The target is a bacterial mannose-6-phosphate isomerase. The site is a patch of beta strands and neighbouring loops, where exposed acidic side chains sit beside small and hydrophobic ones.

Target sequence: MIKRADEMVKEIKEQMRGGKGSVEILHIFKQEELKGKARLCAKITINPGCSIGLHQHDNEEEIFYVVKGKGTVDDNGTLSEVKAGDAILTGNGASHAVENTGDEPLEMIAIILLY

The binder is a nanobody, numbered sequentially rather than by an antibody scheme.

Starting sequence: QVQLQESGGGLVQAGGSLRLSCAASGGISRRYSMAWFRQAPGKAREFAAGILAYKGTTDYEDSVKGRFTISRDNAKNTMYLQMNSLKPEDTAVYYCAALRSFSRYYLRKPEEYEYWGKGTQVTVSS

This is the structural model for those sequences.
Amino acid sequence: MIKRADEMVKEIKEQMRGGKGSVEILHIFKQEELKGKARLCAKITINPGCSIGLHQHDNEEEIFYVVKGKGTVDDNGTLSEVKAGDAILTGNGASHAVENTGDEPLEMIAIILLY
Amino acid sequence: QVQLQESGGGLVQAGGSLRLSCAASGGISRRYSMAWFRQAPGKAREFAAGILAYKGTTDYEDSVKGRFTISRDNAKNTMYLQMNSLKPEDTAVYYCAALRSFSRYYLRKPEEYEYWGKGTQVTVSS
Repeated sequence: MIKRADEMVKEIKEQMRGGKGSVEILHIFKQEELKGKARLCAKITINPGCSIGLHQHDNEEEIFYVVKGKGTVDDNGTLSEVKAGDAILTGNGASHAVENTGDEPLEMIAIILLY
Repeated sequence: QVQLQESGGGLVQAGGSLRLSCAASGGISRRYSMAWFRQAPGKAREFAAGILAYKGTTDYEDSVKGRFTISRDNAKNTMYLQMNSLKPEDTAVYYCAALRSFSRYYLRKPEEYEYWGKGTQVTVSS
């Protein structure tokens, strides 16, 4: 299956998980299109000053892979900066938050795998 | 639950110094930016100084820059404001505040702050 860019569904989340501003979620594949145990396969775009608030992943895990830009992450209490090429894995009851503390869009691939 | 308590206010002569403290309890961590706002009689509450979460980058309102120094002791969960070369115009109630964000875009904006202290009076006599 090849999915074309213009077939992908985009949604805008305001104050996602209690964060600041808005977050764009481009669903690369819908859950029903996946045979594997996943509930999210998306590209997330976070503009400067916008964020995904602190939230828990229980009985699942989320992969972020940074494609472009940079940001600040709280990964279960570990605070760090991330940039293009970096990856974050949070699951098994752990929590995370992501904020674009840079001056350019932060773009990440996001995949949530179910346990 | 976050609670903030200011101390160190008082009466001081112009040219003098004061050090304000803001003790945080109930879960303040390095993920919170903190700031001092001040309110003079008959005026709106205004930003004086702030310190960002995580990296601790500081920011100052122009009229206090070079005279005030904000600092933070994470082990004690306490923020400080060293105020030197005080002027009568610095007379105000000083409030500490906390905001869960790493971004300087919100640091000066009182409406973005989630937690506030009750304030401490600073009076600078001529």

All structures and binding outcomes here are computed, not measured. Each round mutates the running best, initially the starting design, and is compared with it. Mutated positions always belong to the binder.

## Round 1: Tyr54Leu, Glu114Asp

Tyr54 in CDR2 rests against target Thr72, Leu79 and Ser80, while Glu114 in CDR3 makes no lasting contact. Once these mutations are adopted, the binder is predicted to hold the target more loosely. The leucine reaches only target Leu79, Asp114 stays unengaged, and binder Lys55 stops packing against target Glu81. Reduced CDR2 coverage may be the cost.

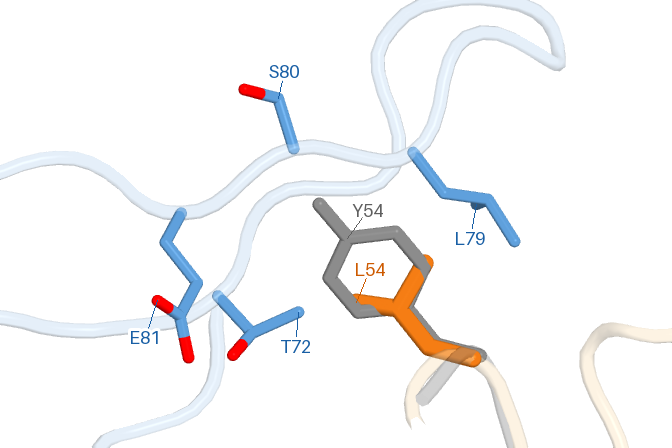
Tyr54Leu near target Thr72, Leu79, Ser80 and Glu81, with the old side chain gray, the new one orange and target residues blue. Throughout, dashed lines are the polar contacts of just the one model drawn; the text goes by what most predictions agree on, which may be fewer bonds.

## Round 2: Tyr54Leu, Leu99Met, Ser101Glu, Tyr105Trp

Besides Tyr54, this changes CDR3 residues: Leu99 grazes target Lys20, Ser101 hydrogen-bonds to target Glu99, and Tyr105 lies against target Pro48 and Gly49, bonding to the Gly102 backbone. The variant shows far poorer predicted binding, with no reliable pose. Placing a glutamate beside target Glu99 is one plausible culprit.

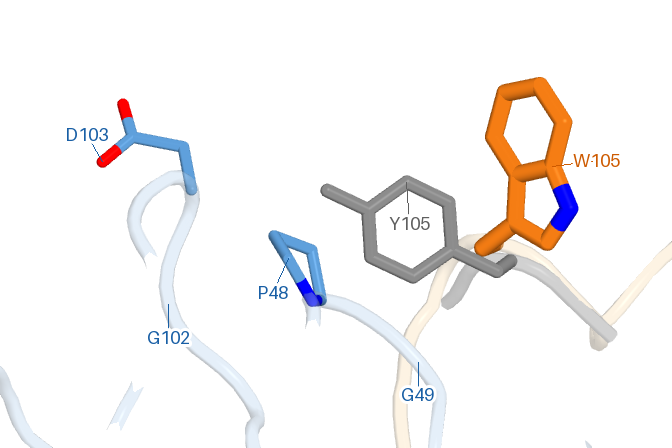
Tyr105Trp, overlaid on the earlier pose, near target Pro48, Gly49, Gly102 and Asp103.

## Round 3: Tyr54Leu, Lys55Gly, Tyr105Arg, Glu114Asp

Round 1's pair returns alongside changes to Lys55, which forms a salt bridge with target Glu81, and Tyr105, by target Pro48 and Gly49. In the model, these mutations render the binder stickier, and this becomes the running best.

Arg105 keeps the tyrosine's contacts, adding a hydrogen bond to the target's Asn100 backbone and a salt bridge with its Asp103. Binder Leu54 covers target Leu79 and Ser80, while Gly55 gives up the Glu81 bridge. Binder Phe102 gains packing on target Asp74 but loses it on Glu99, and binder Ser103 loses its backbone bond to Glu99. Arginine's fit to an acidic loop is a likely contributor, though it is not isolated.

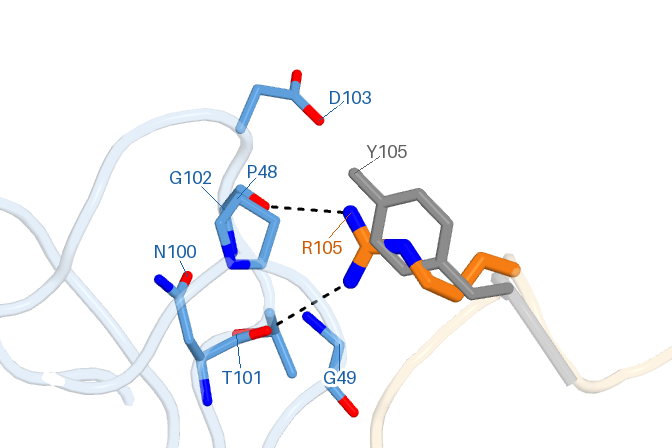
Tyr105Arg near target Pro48, Gly49, Asn100, Gly102 and Asp103.

## Round 4: Ser103His, Tyr106Leu

In CDR3, Ser103 brushes target Glu99 and Thr101. Tyr106 lies against target Lys20 and Gly49 and hydrogen-bonds to the Gly49 backbone. As a result of these mutations, much predicted affinity is lost, and the placement becomes uncertain. Leucine cannot supply that bond, and histidine may crowd the serine's spot.

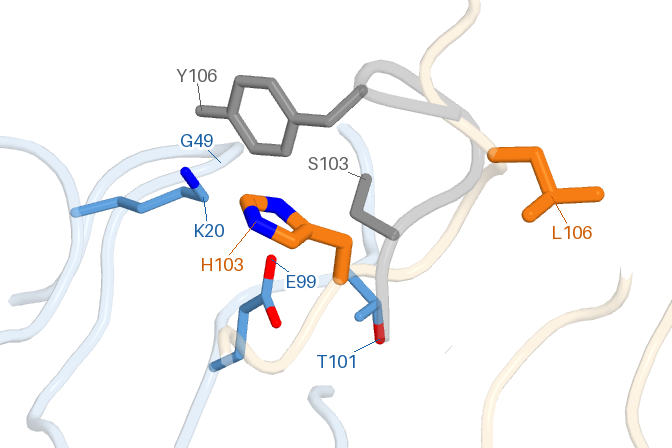
Tyr106Leu and Ser103His, overlaid on the earlier pose, near target Lys20, Gly49, Glu99 and Thr101.

## Round 5: Ser103Arg

Now Ser103, only lightly touching the target, changes alone. From what the model says, arginine likely diminishes binding greatly. No dependable complex emerges despite the nearby acids, so small size or loop shape may matter more here than charge.

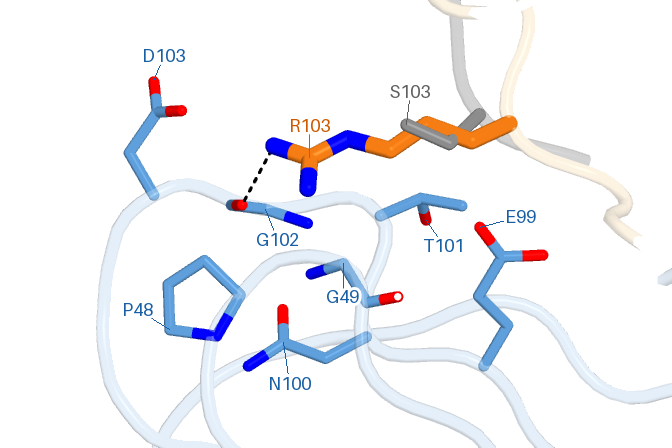
Ser103Arg near target Glu99, Thr101 and Asp103.

## Round 6: Arg100Ser, Tyr106Ser

Arg100 in CDR3 skims target Lys20 and Leu54, and Tyr106 sits on target Lys20 and Gly49. With both serines adopted, the binder is expected to bind far more loosely and finds no convincing pose. Serine has a hydroxyl, but probably lacks the reach and surface to replace tyrosine.

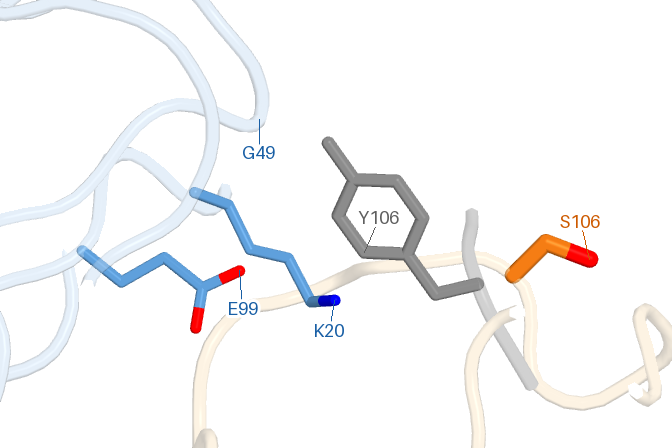
Tyr106Ser, overlaid on the earlier pose, near target Lys20, Gly49 and Glu99.

## Round 7: Arg30Leu, Ala53Asn, Leu54Ile, Tyr106Phe

Arg30 in CDR1 and Ala53 in CDR2 both graze target Leu79, binder Leu54 packs against it, and Tyr106 bonds to target Gly49. This variant shows much poorer computed binding, without a trustworthy pose. Losing the tyrosine hydroxyl could matter, as could reshaping the residues around target Leu79.

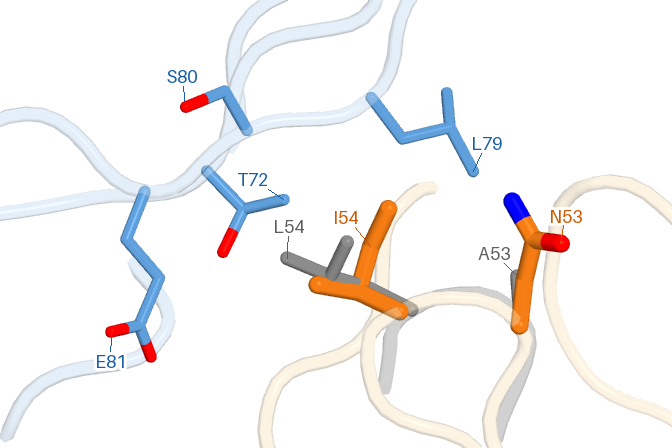
Leu54Ile and Ala53Asn, overlaid on the earlier pose, near target Thr72, Leu79, Ser80 and Glu81.

## Round 8: Phe102Tyr

Phe102 in CDR3 lies across target Thr72, Asp74 and Leu79, with a backbone hydrogen bond to target Glu99. Tyrosine renders the binder far less sticky in the prediction, leaving its position unresolved. The added hydroxyl may be hard to accommodate where the ring meets the target.

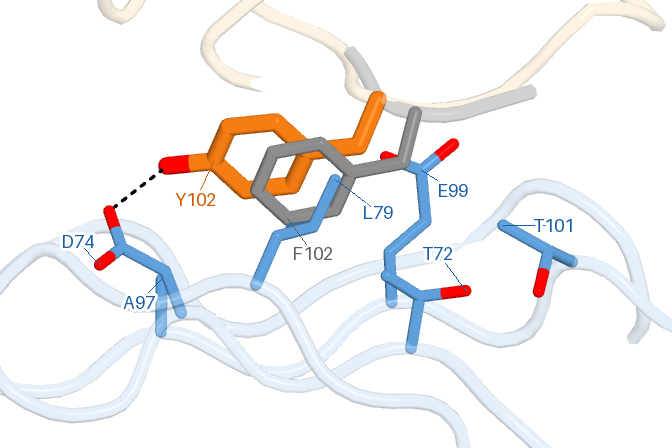
Phe102Tyr near target Thr72, Asp74, Leu79 and Glu99.

## Round 9: Arg100Gly, Ser101Ala, Phe102Arg, Tyr106Phe

These mutations replace the lightly engaged Arg100, Ser101 and Phe102 with their bonds to target Glu99, and Tyr106 on target Gly49. As a result, predicted affinity drops steeply and no pose is credible. Hydrogen-bonding hydroxyls and the central ring go together, so blame cannot be divided.

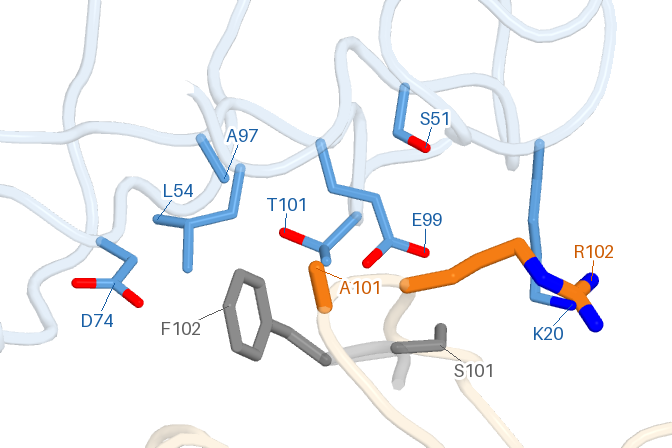
Phe102Arg and Ser101Ala, overlaid on the earlier pose, near target Lys20, Asp74 and Glu99.

## Round 10: Leu99Phe, Ser101Gly, Phe102Trp, Tyr106Leu

Leu99, Ser101 and Tyr106 all touch target Lys20 to some degree, while Phe102 covers the strands. By the model's account, this set likely weakens binding severely, and docking is unreliable. Tryptophan may be too bulky, and the serine and tyrosine hydroxyls are again gone.

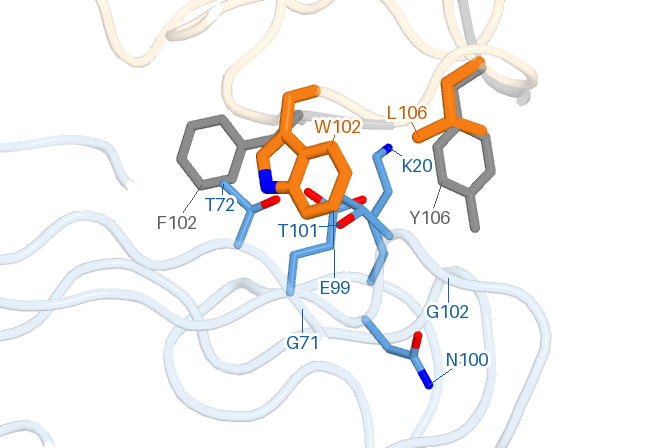
Phe102Trp and Tyr106Leu, overlaid on the earlier pose, near target Lys20, Thr72 and Glu99.

## Round 11: Arg100Ser, Arg105Lys

Arg100 hardly touches the target, whereas Arg105 ties into its Asn100, Gly102 and Asp103. Once this variant is adopted, predicted binding is much looser. A pose survives, but Lys105 merely brushes target Pro48 and Gly49, with no hydrogen bonds or salt bridge, and Ser100 just grazes target Gly18. Positive charge alone seems a poor substitute for arginine's branched hydrogen-bonding tip, although Arg100Ser may contribute.

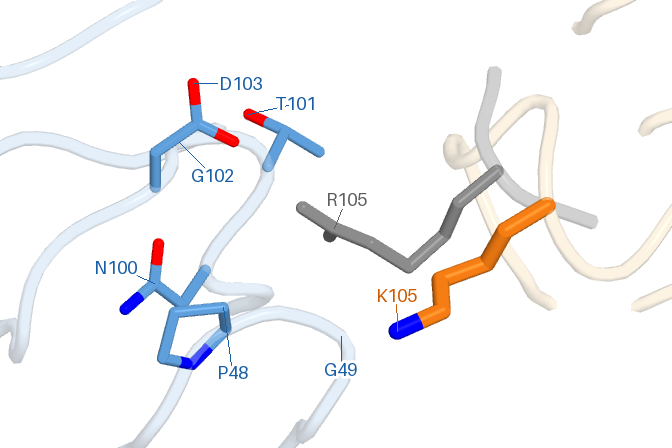
Arg105Lys near target Pro48, Gly49, Asn100, Gly102 and Asp103.

## Round 12: Phe102Lys

The ring over target Thr72, Asp74 and Leu79 becomes a flexible, charged chain. The variant shows far poorer predicted binding and no settled pose. Even between target Asp74 and Glu99, this spot seems to favor flat hydrophobic packing over a countercharge.

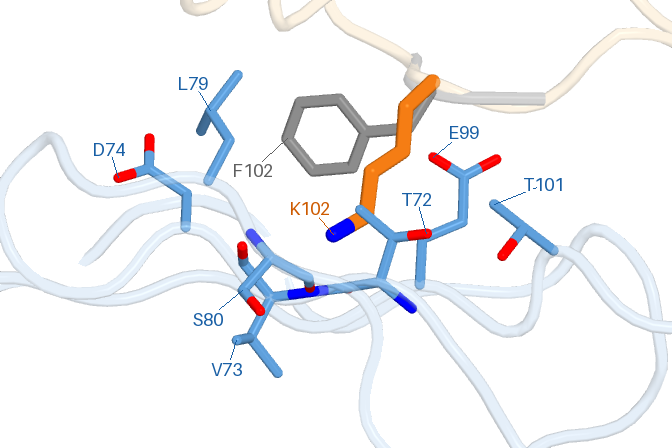
Phe102Lys, overlaid on the earlier pose, near target Thr72, Asp74, Leu79 and Glu99.

## Round 13: Leu99Gln, Arg100Thr, Ser103Ala, Tyr106Arg

Leu99, Arg100 and Ser103 make only glancing contacts, while Tyr106 leans on target Lys20 and Gly49. These mutations render the modelled binder much less sticky, with no clear placement. Arginine could be repelled by target Lys20, though the other changes cloud that reading.

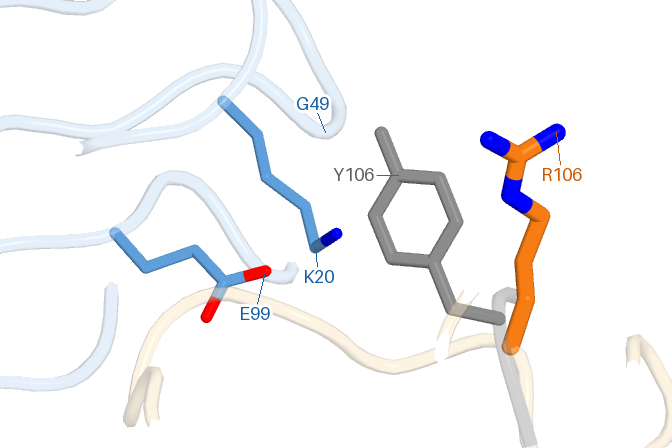
Tyr106Arg, overlaid on the earlier pose, near target Lys20, Gly49 and Glu99.

## Round 14: Arg100Tyr

Arg100, still just skimming target Lys20 and Leu54, changes alone. As a result, predicted affinity is gained, and this is the new running best.

Tyr100 packs against target Leu54, Asp74 and Ala97 and hydrogen-bonds to Asp74. The ring probably fills an underused hydrophobic patch while its hydroxyl meets the acid. That apparently outweighs binder Arg31 losing its packing on target Asp74 and Arg105 losing its bond to target Asn100.

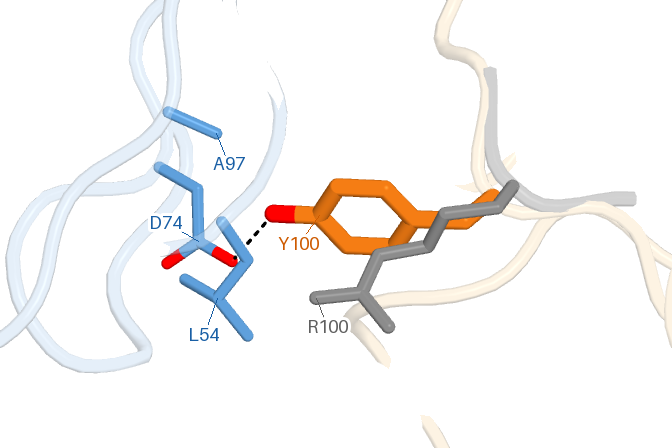
Arg100Tyr near target Leu54, Asp74 and Ala97.

## Round 15: Phe102Tyr

This mutation returns with Tyr100 in place and Phe102 now packed against target Thr72, Asp74, Leu79 and Glu99. From what the model says, it likely diminishes binding. This time the pose holds, and the ring keeps its contacts except with Asp74. The hydroxyl gains no hydrogen bond, again suggesting that it gets in the way.

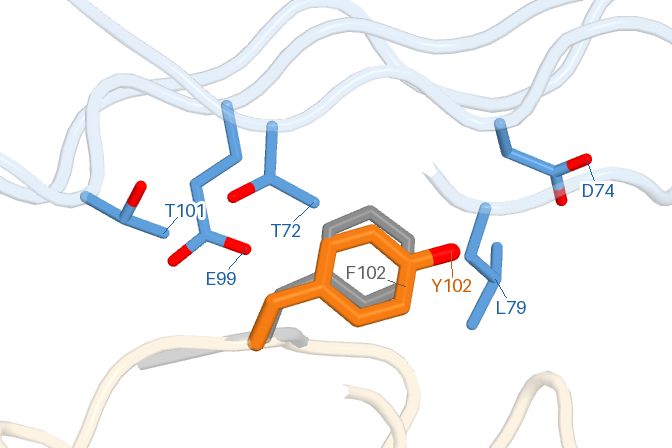
Phe102Tyr near target Thr72, Asp74, Leu79 and Glu99.

## Round 16: Arg30Val, Arg31His

In CDR1, Arg30 brushes target Gly77 and Leu79. Arg31 packs against target Leu54 and Gly77 and forms a salt bridge with target Asp74. With these mutations adopted, the binder is predicted to bind more loosely. Val30 drops out of contact, while His31 touches target Gly77 and Leu79 and bonds to the Gly77 backbone. Those contacts probably fail to repay the lost salt bridge.

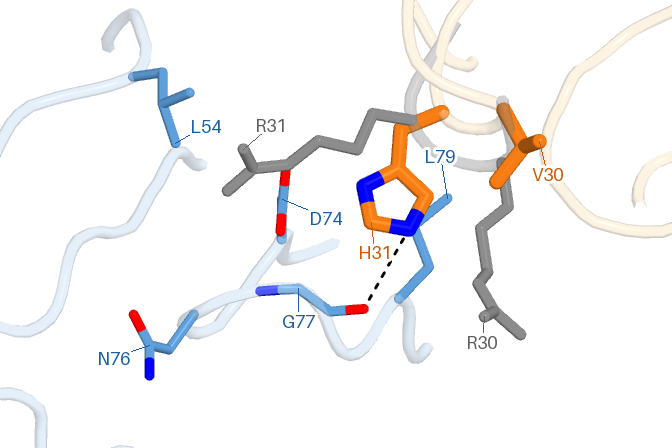
Arg31His and Arg30Val near target Leu54, Asp74, Gly77 and Leu79.

## Round 17: Ser29Phe, Arg30Ser

Ser29 in CDR1 has no consistent target contact, and Arg30 only grazes target Gly77 and Leu79. The variant shows better predicted binding and becomes the running best. Phe29 stays off the target and Ser30 grazes the same residues, so the contacts do not explain the gain.

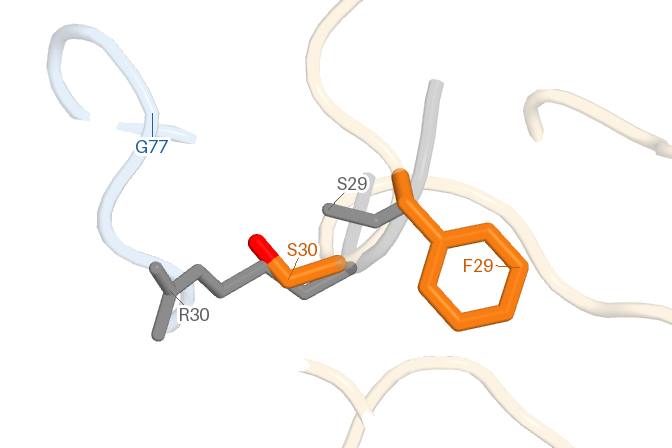
Arg30Ser and Ser29Phe near target Gly77.

## Round 18: Arg31Gly, Tyr100Ser, Phe102Ser, Arg105Asn

Arg31, Tyr100 and Phe102 converge on target Asp74, and Arg105 pairs with target Asp103. Shrinking them renders the binder far less sticky in the model, with no believable pose. The likely cause is the combined loss of aromatic packing and salt bridges.

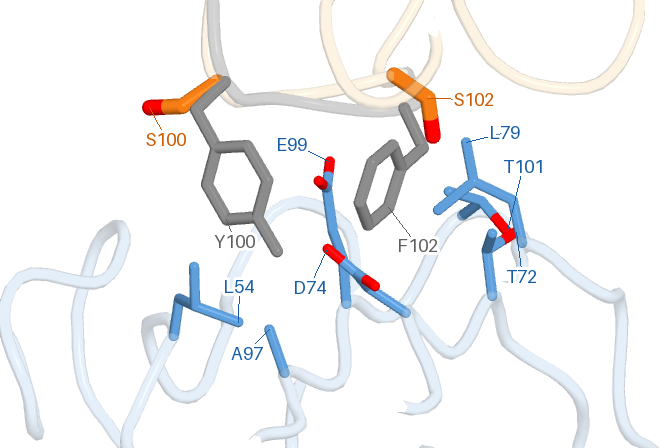
Phe102Ser and Tyr100Ser, overlaid on the earlier pose, near target Leu54, Thr72, Asp74 and Leu79.

## The overall best design

The round 17 design is the best, carrying Ser29Phe, Arg30Ser, Tyr54Leu, Lys55Gly, Arg100Tyr, Tyr105Arg and Glu114Asp. It is predicted to bind far better than the start, with a confidently modelled interface.

Final sequence: QVQLQESGGGLVQAGGSLRLSCAASGGIFSRYSMAWFRQAPGKAREFAAGILALGGTTDYEDSVKGRFTISRDNAKNTMYLQMNSLKPEDTAVYYCAALYSFSRRYLRKPEEYDYWGKGTQVTVSS

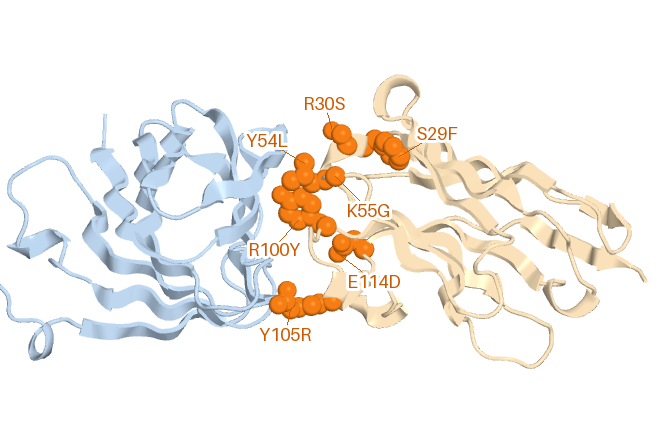
The final complex, with the target pale blue, the binder pale orange and side chains that differ from the start as orange spheres.

## What this target wants

The predictions favor an interface carried mainly by CDR3. Single mutations give the firmest evidence: tyrosine at binder position 100 for target Leu54, Ala97 and Asp74, phenylalanine at 102 across target Thr72 and Leu79, and serine over arginine at 103.

Combined mutations suggest keeping arginine at 105 for target Asp103 and the adjoining backbone, and at 31 for target Asp74. They also support Ser101 for target Glu99 and Tyr106 for target Lys20 and Gly49, though neither is changed alone. At the edges, the best design has binder Leu54 against target Leu79 and binder Glu112 paired with target Lys20.

The predictions argue against a hydroxyl or charge at 102, bulk at 103, and lysine standing in for arginine at 105. Although the site is acidic, positive charge appears useful only where the side chain also has the shape and reach to meet its partner.